Designing an antibody Fv against a GNAT family N-acetyltransferase

This site on a GNAT family N-acetyltransferase from Hyphomicrobiales poses a mixed chemical problem. Acidic and basic side chains lie close together beside a nonpolar patch, so an antibody must cover hydrophobic surface while giving the charges suitable partners. All structures and outcomes below are computer predictions, not measurements.

Target sequence: MVVTIRAITLGDAAGYNAVLGAVAREQKYLRMTDAPPIERTRNFVAHNIERRNPHLVAVNQDVVIGWCDICREPDMARHVGSLGMGVMSGFRGRGVGSALMKSALAAAKEEGFKRIELEVYASNTKAIALYERFGFEREGLRRKAVCIQNAWDDVVPMGLLWL

Starting Fv: VH: QVQLVQSGAEVKKPGASVKVSCKASGYTFTVYSIHWVRQAPGQGLEWMGWINALDGTTNYTQMFQGRVTMTRDTSISTAYMEVSRLRSDDTAVYYCAREYMGPLMSVYGFVWGKGTTVTVSS VL: QSALTQPPSASGSPGQSVTISCTGTSSDVGLGEGVSWYQQHPGKAPKLMIYEVSRRPSGVPDRFSGSKSGNTASLTVSGLQAEDEADYYCSSLDYSGIVVFGGGTKLTVL

In silico complex, binder last:
């Protein structure tokens, strides 16, 4: 399996939208339950490029199979990046998430971020373990903060500091 | 700084059309959608729809479907909104607004134009 | 589109605190993070006062604060001043790009 990690381009918007939709429709990992309109996805890609927000894709045989983006927070939190990521189910457990994370965090450090944060569902123990391996620490528990397929889950905020 | 400069006030008769312009500056025009929101005298804000500035794709509320046309000209960074078959209850201030985007495609809110007053009177 | 309910009016005397509510559903207010608040003076465009439930843009005084509990978001204006007399709107925007505004609350400073 050959997977390439690279910066997203506008030409990737359709492939990114497809993997985002596939992960969203699992209704296990994301607040969104389906892909947004392609136009909104394209705008988000363009926004990240213009703002120099790290936005990486994982590509296998010209197909986008995963992403990781780190968006700068505004105002008094301009040193903070909010991280989102996902990997197509058929490609999980093969180091794709680690490769995406490594590249995204490296790019964020180069852009002067001092803190990276994310939210993860408590039931997603594999993602939490990945984040902890990269030095993220749990910062709390928001009990019953989501309801997914008629089952409650908690939200775990996590942070990584480079101060 | 992001600015949205709208065309001047319009007075129209019922049955006519009106086309309002919104010239953007301070950012790359094609990156963000332009929303249109109207406000009748003494009333709240009413969302009309958006146009994607890059490809011109639109999304209108059902109330305006068939009467509103949103367009843009990327060469002059300008969005347009046209309402046809005007009625007296279309009298309102019409705002253009740009999305203020956050992580995971969230939207924190809007950056607003100053509004264009359209008066429809017989 | 009236998924967001606000009281039509609110009032307070200078120096007091006033809270304006915005009630929606679990899918927009309760579980969502994207509630924003706008201030609008007569004849002026709306101005963003609060985003993401409780965050203030640069230049907005810290006497404006936001919170939520359950399906209700709240805007609190403390240390009320005459210039705070305005209309206040909450809003949400979903991932499909559909925008919902509350009906607005006219805040009067007595």
């Amino acid at each position: 399996m050959v997977v390439t990690i690279r910066a997203i381009t506008l030409g990737d918007a359709a492939g990114y939208n497809a993997v985002l939709g596939a992960v969203a429709r699992e209704q296990k990992y994301l607040r969104m339950t389906d892909a947004p309109p392609i136009e909104r996805t394209r705008n988000f890609v363009a926004h990240n490029i213009e703002r120099r927000n790290p936005h990486l894709v994982a590509v296998n045989q010209d197909v986008v199979i995963g992403w990781c983006d780190i968006c700068r927070e505004p105002d008094m939190a301009r040193h903070v990046g909010s991280l989102g990521m996902g990997v197509m189910s058929g490609f999980r457990g093969r180091g794709v998430g680690s490769a995406l994370m490594k590249s995204a965090l490296a790019a964020a450090k180069e852009e002067g971020f001092k803190r990276i944060e994310l939210e993860v569902y408590a039931s997603n123990t594999k993602a939490i373990a990945l984040y902890e391996r990269f030095g993220f620490e749990r910062e709390g528990l928001r009990r019953k903060a989501v309801c997914i397929q008629n089952a409650w889950d908690d939200v775990v905020p996590m942070g990584l500091l480079w101060l | 700084q992001v600015q949205l400069v709208q065309s001047g006030a319009e007075v129209k008769k019922p049955g006519a059309s009106v086309k309002v312009s919104c010239k953007a500056s301070g950012y790359t025009f094609t990156v963000y959608s332009i929303h249109w929101v109207r406000q009748a005298p003494g009333q709240g804000l009413e969302w009309m729809g958006w146009i994607n500035a890059l490809d011109g794709t639109t999304n209108y509320t059902q109330m305006f479907q068939g009467r509103v046309t949103m367009t843009r000209d990327t060469s002059i960074s300008t969005a347009y909104m046209e309402v046809s078959r005007l009625r007296s209850d279309d009298t309102a201030v019409y705002y253009c607004a740009r999305e203020y985007m956050g992580p995971l495609m969230s939207v924190y809110g809007f950056v607003w134009g100053k509004g264009t007053t359209v008066t429809v009177s017989s | 589109q009236s998924a967001l309910t606000q009281p039509p009016s609110a009032s307070g005397s200078p120096g007091q605190s006033v809270t304006i509510s915005c009630t929606g559903t679990s899918s927009d207010v309760g579980l969502g993070e994207g509630v924003s608040w706008y201030q609008q003076h007569p004849g002026k465009a709306p101005k963003l006062m609060i985003y993401e439930v409780s965050r203030r843009p640069s230049g907005v005084p810290d006497r404006f604060s936001g919170s939520k509990s359950g399906n209700t978001a709240s805007l609190t204006v403390s240390g009320l001043q005459a210039e705070d007399e305005a209309d206040y709107y909450c809003s949400s925007l979903d991932y499909s790009g559909i925008v919902v505004f509350g009906g607005g609350t006219k805040l009067t400073v007595l």

Residues are numbered sequentially along each chain, not by an antibody scheme. Antibody residues are marked heavy or light, and the parent sequence is the best design so far.

1. Heavy leucine 54, in CDR-H2, lies against target Arg42 and is mutated to tyrosine. The variant is a better predicted binder and becomes the parent sequence. Tyr54 covers the same arginine, which gains a hydrogen bond to the heavy Thr30 backbone but loses its salt bridge to heavy Asp55. An aromatic ring probably suits the flat, cationic guanidinium group better than leucine does.

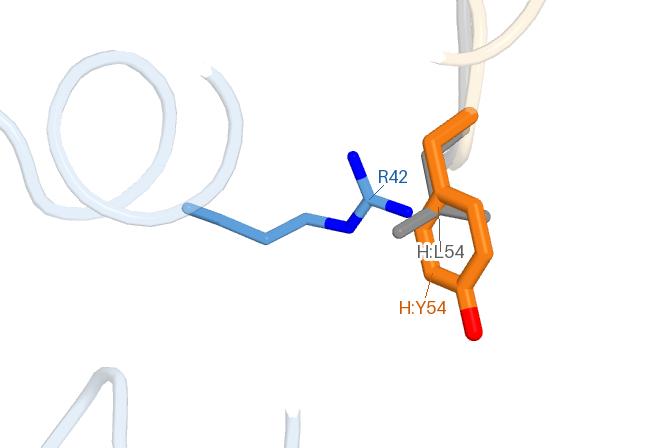
Heavy leucine 54 to tyrosine beside target Arg42, with the old side chain gray, the new one orange and the target blue. Each close-up shows one of several predicted models, with close polar atoms joined by dashes; the text goes by what most predictions agree on, which may be fewer bonds.

2. Heavy asparagine 52, which touches target Glu39 and hydrogen-bonds to Asn43, is mutated to aspartate. Predicted affinity is lower. Asp52 keeps both contacts and, together with heavy Asp55, pairs with target Arg42, but the backbone hydrogen bonds from heavy Thr30 and light Leu31 disappear. These losses, or the extra charge near target Glu39, may outweigh the salt bridges.

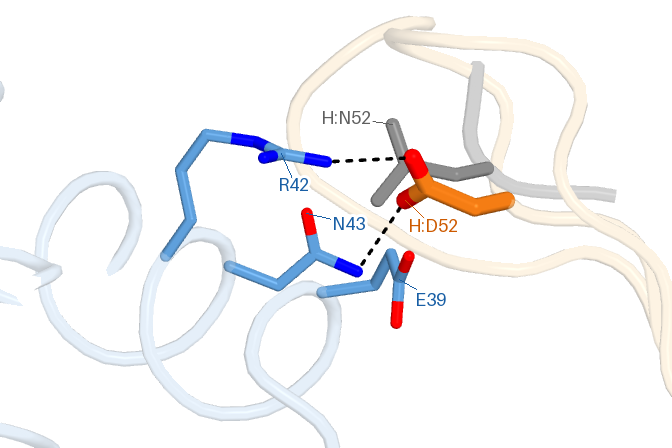
Heavy asparagine 52 to aspartate, with target Glu39, Arg42 and Asn43.

3. Heavy valine 31, in CDR-H1, rests on target Ala46 and His47 and is mutated to isoleucine. The mutation is predicted to be tolerated, with no clear gain, and is not kept. Ile31 also reaches target Glu50, but a methyl group against a charged side chain presumably adds little.

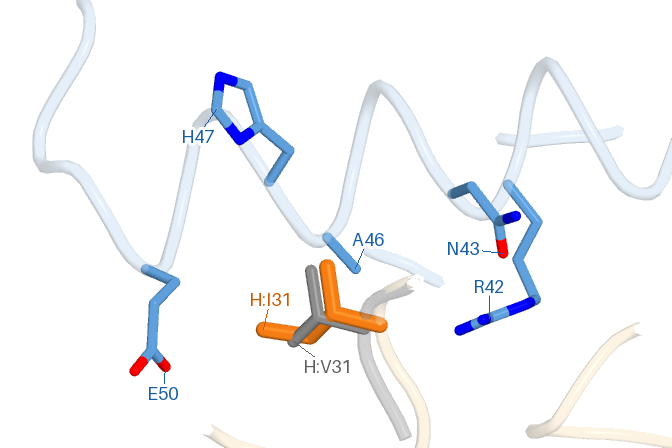
Heavy valine 31 to isoleucine, with target Ala46, His47 and Glu50.

4. Heavy glutamate 99, in CDR-H3, forms a salt bridge with target Arg40 and is mutated to tyrosine. The modelled interface deteriorates sharply. Tyr99 lies against target Asn43, heavy Asn52 and Tyr54 lose contacts, and target Arg40 pairs with light Glu33 instead. The original charge pair probably helps hold the loops in register.

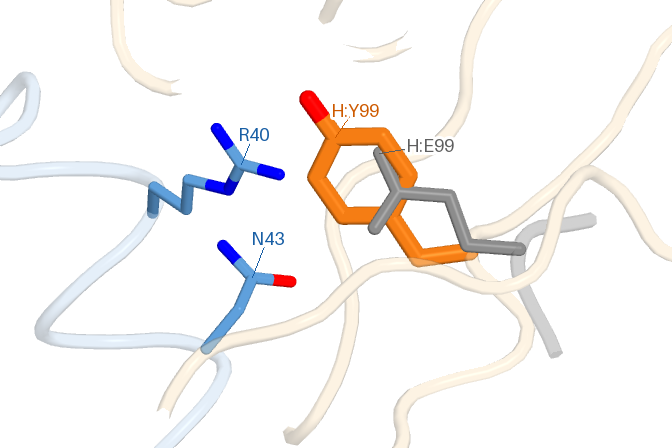
Heavy glutamate 99 to tyrosine, with target Arg40 and Asn43.

5. This variant combines heavy tyrosine 54 to arginine, heavy threonine 57 to aspartate and light serine 58 to glutamine. The original residues touch target Arg42, Glu39 and Asp75, respectively. Predicted binding is much weaker, and no reliable complex emerges. Both heavy mutations would set like charges together, a plausible cause, although none is tested alone.

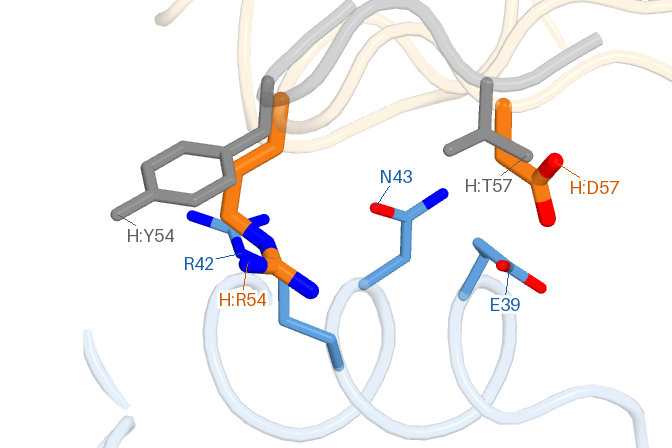
Heavy tyrosine 54 to arginine and threonine 57 to aspartate, laid onto the parent's pose near target Glu39, Arg42 and Asn43.

6. Here the mutations are heavy threonine 57 to proline, light serine 58 to isoleucine and light tyrosine 95 to methionine. The first two residues contact target Glu39 and Asp75, while the tyrosine lies on target Arg31 and Met32. The variant is a far poorer predicted binder, with no dependable binding mode. A distorted CDR-H2 or the loss of aromatic packing could each contribute.

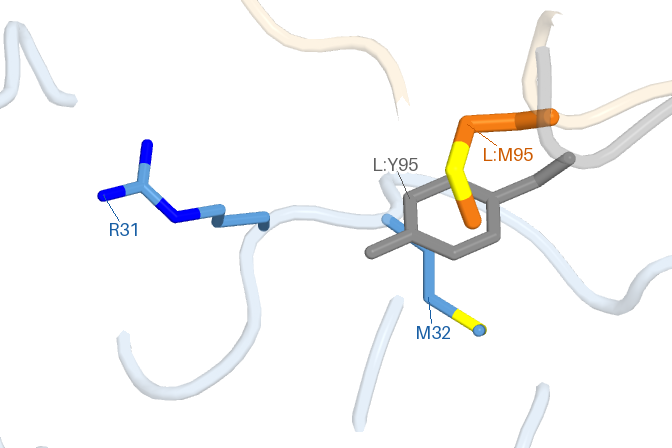
Light tyrosine 95 to methionine, laid onto the parent's pose near target Arg31 and Met32.

7. Heavy threonine 57, adjoining target Glu39, is mutated to tyrosine. Predicted affinity is much lower. Tyr57 still touches the glutamate, and only the heavy Thr30 hydrogen bond to target Arg42 is lost, so the contacts do not explain the size of the effect.

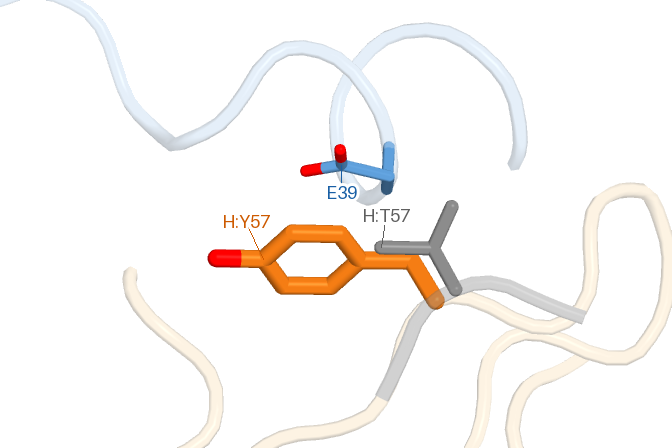
Heavy threonine 57 to tyrosine, with target Glu39.

8. Heavy leucine 104, in CDR-H3, sits against target Gly84 and is mutated to isoleucine. This is predicted to be severely damaging, and the Fv cannot be placed with confidence. Branching next to the backbone may interfere with the loop's fit against the target strand.

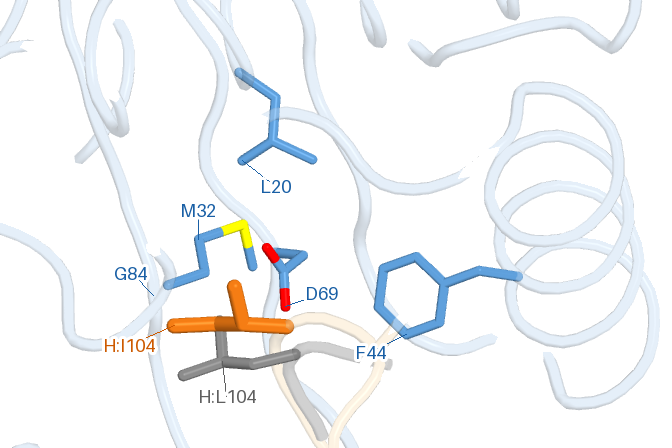
Heavy leucine 104 to isoleucine, with target Leu20, Met32, Phe44, Asp69 and Gly84.

9. Heavy leucine 104, the same neighbour of target Gly84, is mutated to histidine. The modelled interface improves, and the variant becomes the parent sequence. His104 hydrogen-bonds to target Asp69 and touches Leu83. The imidazole probably supplies a polar partner that neither leucine nor isoleucine can offer.

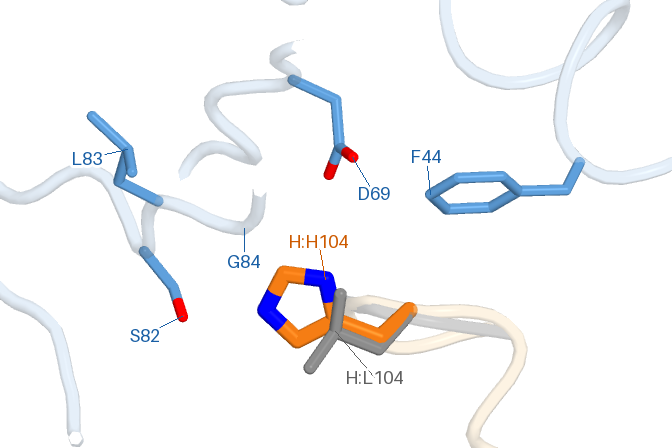
Heavy leucine 104 to histidine, with target Asp69, Ser82, Leu83 and Gly84.

10. This variant carries heavy threonine 28 to proline, heavy tyrosine 32 to threonine and light glutamate 33 to arginine. The heavy residues hydrogen-bond to target Glu50 and His47, respectively, and the glutamate pairs with target Arg31 near Glu119. Predicted binding is weaker. Pro28 merely touches the glutamate, Thr32 only grazes target Asn43, and light Arg33 faces target Arg31. The lost bonds and the repulsion are all plausible causes.

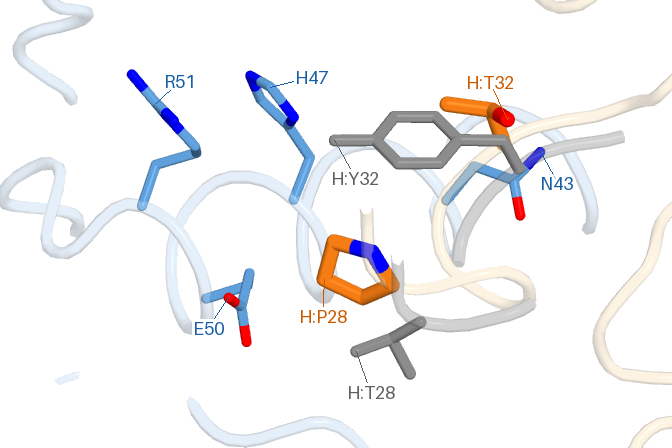
Heavy tyrosine 32 to threonine and threonine 28 to proline, with target Asn43, His47 and Glu50.

11. Three heavy CDR-H3 residues change: methionine 101 to proline, histidine 104 to leucine and methionine 105 to serine. Met101 covers target Asn43, Phe44 and His47, and His104 bonds to target Asp69. Met105 fills a pocket of target Tyr16, Leu20, Pro36, Thr41 and Phe44. The modelled interface deteriorates greatly. Pro101 retains only target His47, Leu104 makes glancing contacts, and Ser105 reaches only target Pro36 and Arg40. Together they probably leave the nonpolar patch underfilled.

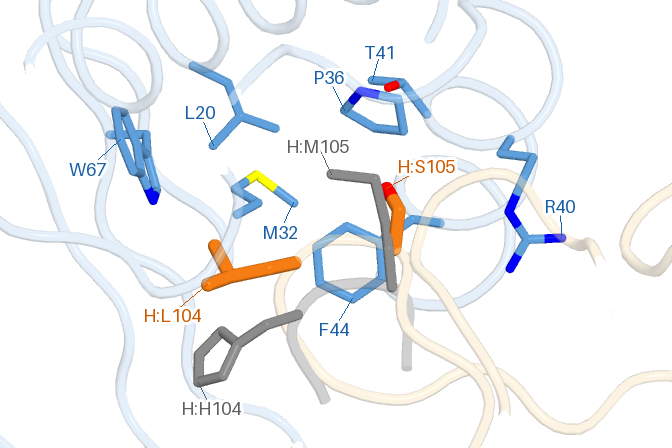
Heavy methionine 105 to serine and histidine 104 to leucine, with target Leu20, Met32, Pro36, Arg40 and Phe44.

12. Heavy methionine 105, which occupies that pocket and hydrogen-bonds through its backbone to target Arg40, is mutated to tryptophan. The result is a much poorer predicted binder. Trp105 reaches target Met32 but loses Tyr16 and the backbone bond, while heavy Tyr108 loses its bond to target Glu73. The rigid indole may be too bulky to seat without shifting the loop.

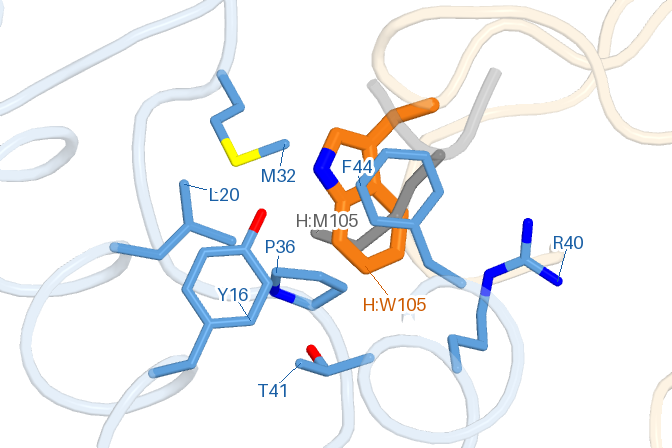
Heavy methionine 105 to tryptophan, with target Tyr16, Leu20, Met32, Pro36 and Phe44.

13. The mutations are heavy methionine 101 to serine, light leucine 31 to phenylalanine and light arginine 55 to asparagine. The methionine covers target Asn43, Phe44 and His47. The leucine touches target Arg31, Val146 and Cys147, and the arginine pairs with target Glu73. Predicted affinity is far lower, with no trustworthy pose. Lost packing and a lost charge pair are likely contributors, but cannot be separated.

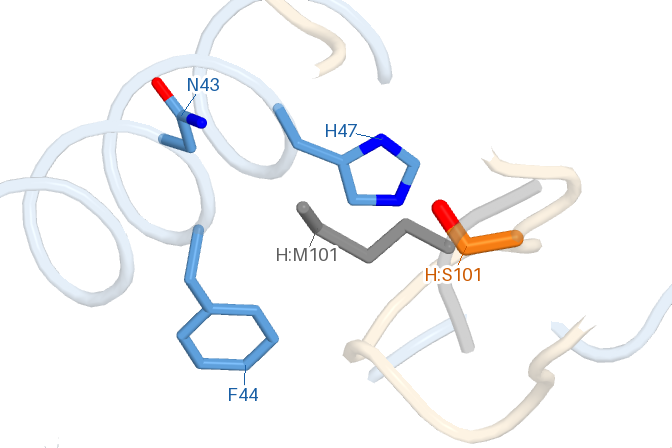
Heavy methionine 101 to serine, laid onto the parent's pose near target Asn43, Phe44 and His47.

14. This variant joins heavy methionine 101 to proline, heavy methionine 105 to proline and light glutamate 33 to aspartate. The methionines both touch target Phe44, and the glutamate pairs with target Arg31. The combination is predicted to be highly damaging and gives no convincing complex. Two prolines may both reshape CDR-H3 and strip away its packing.

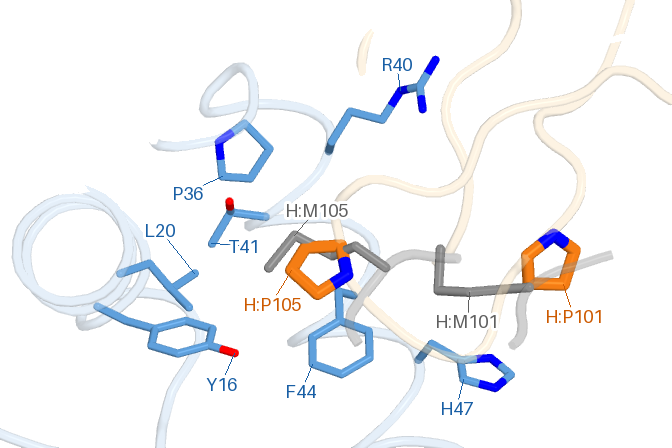
Heavy methionines 101 and 105 to proline, with target Tyr16, Leu20, Pro36, Phe44 and His47.

15. Three heavy residues change: valine 31 to isoleucine, asparagine 52 to aspartate and methionine 105 to leucine. Val31 touches target Ala46 and His47, Asn52 bonds to target Glu39 and Asn43, and Met105 occupies the pocket. Predicted binding is stronger, and all three mutations are kept. Ile31 reaches target Glu50, and heavy Asp52 and Asp55 pair with target Arg42. Heavy Thr57 and His104 gain hydrogen bonds to target Glu39 and Ser82, respectively. Leu105 exchanges target Tyr16 and the Arg40 bond for Met32. On an earlier parent, Ile31 is neutral and Asp52 unfavorable, so a snug leucine fit may be responsible, but no variant isolates it.

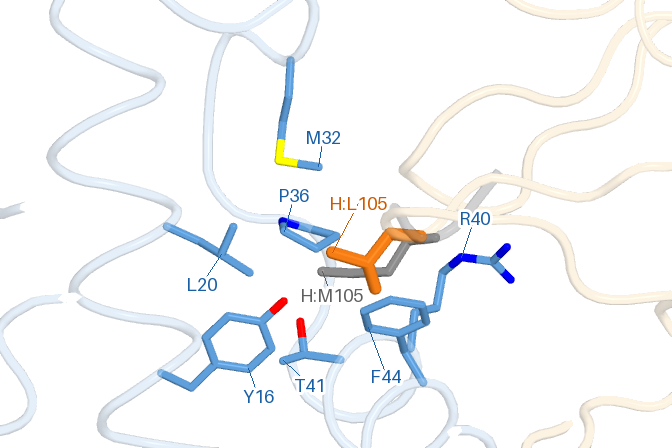
Heavy methionine 105 to leucine, with target Tyr16, Leu20, Met32, Pro36, Thr41 and Phe44.

Variant 15 is the best design, a far better predicted binder than the starting Fv, with a confidently modelled interface. It carries heavy Ile31, Asp52, Tyr54, His104 and Leu105, and an unchanged light chain.

Final Fv: VH: QVQLVQSGAEVKKPGASVKVSCKASGYTFTIYSIHWVRQAPGQGLEWMGWIDAYDGTTNYTQMFQGRVTMTRDTSISTAYMEVSRLRSDDTAVYYCAREYMGPHLSVYGFVWGKGTTVTVSS VL: QSALTQPPSASGSPGQSVTISCTGTSSDVGLGEGVSWYQQHPGKAPKLMIYEVSRRPSGVPDRFSGSKSGNTASLTVSGLQAEDEADYYCSSLDYSGIVVFGGGTKLTVL

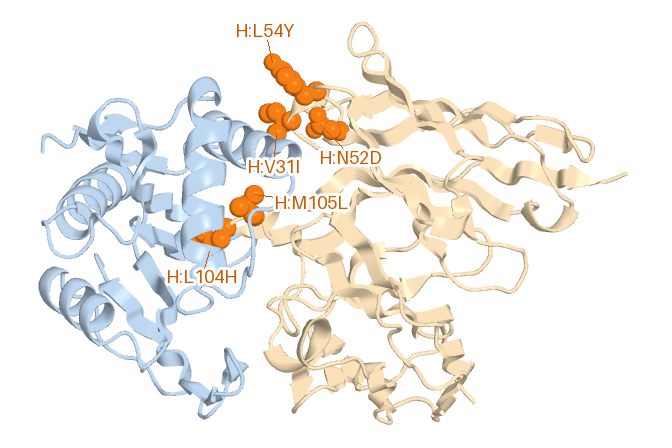
The final complex, with the target pale blue, the Fv pale orange and the mutated side chains as orange spheres.

For this target, the predictions favor an interface centred on CDR-H3. Heavy 105 suits a medium-sized hydrophobic side chain in the pocket around target Leu20 and Phe44. Heavy 104 suits histidine facing target Asp69, and heavy 99 an acid facing target Arg40. In CDR-H2, they favor tyrosine at heavy 54 against target Arg42 and threonine at heavy 57. Aspartate at heavy 52 is favored only in combination. Evidence from combined mutations also supports retaining heavy Tyr32 and Met101 and the charge pairs of light Glu33 and Arg55. The predictions disfavor tryptophan at heavy 105, isoleucine at heavy 104 and tyrosine at heavy 57 or 99. Less certainly, they argue against shortening the CDR-H3 methionines to serine or proline and against placing like charges opposite the target's arginines.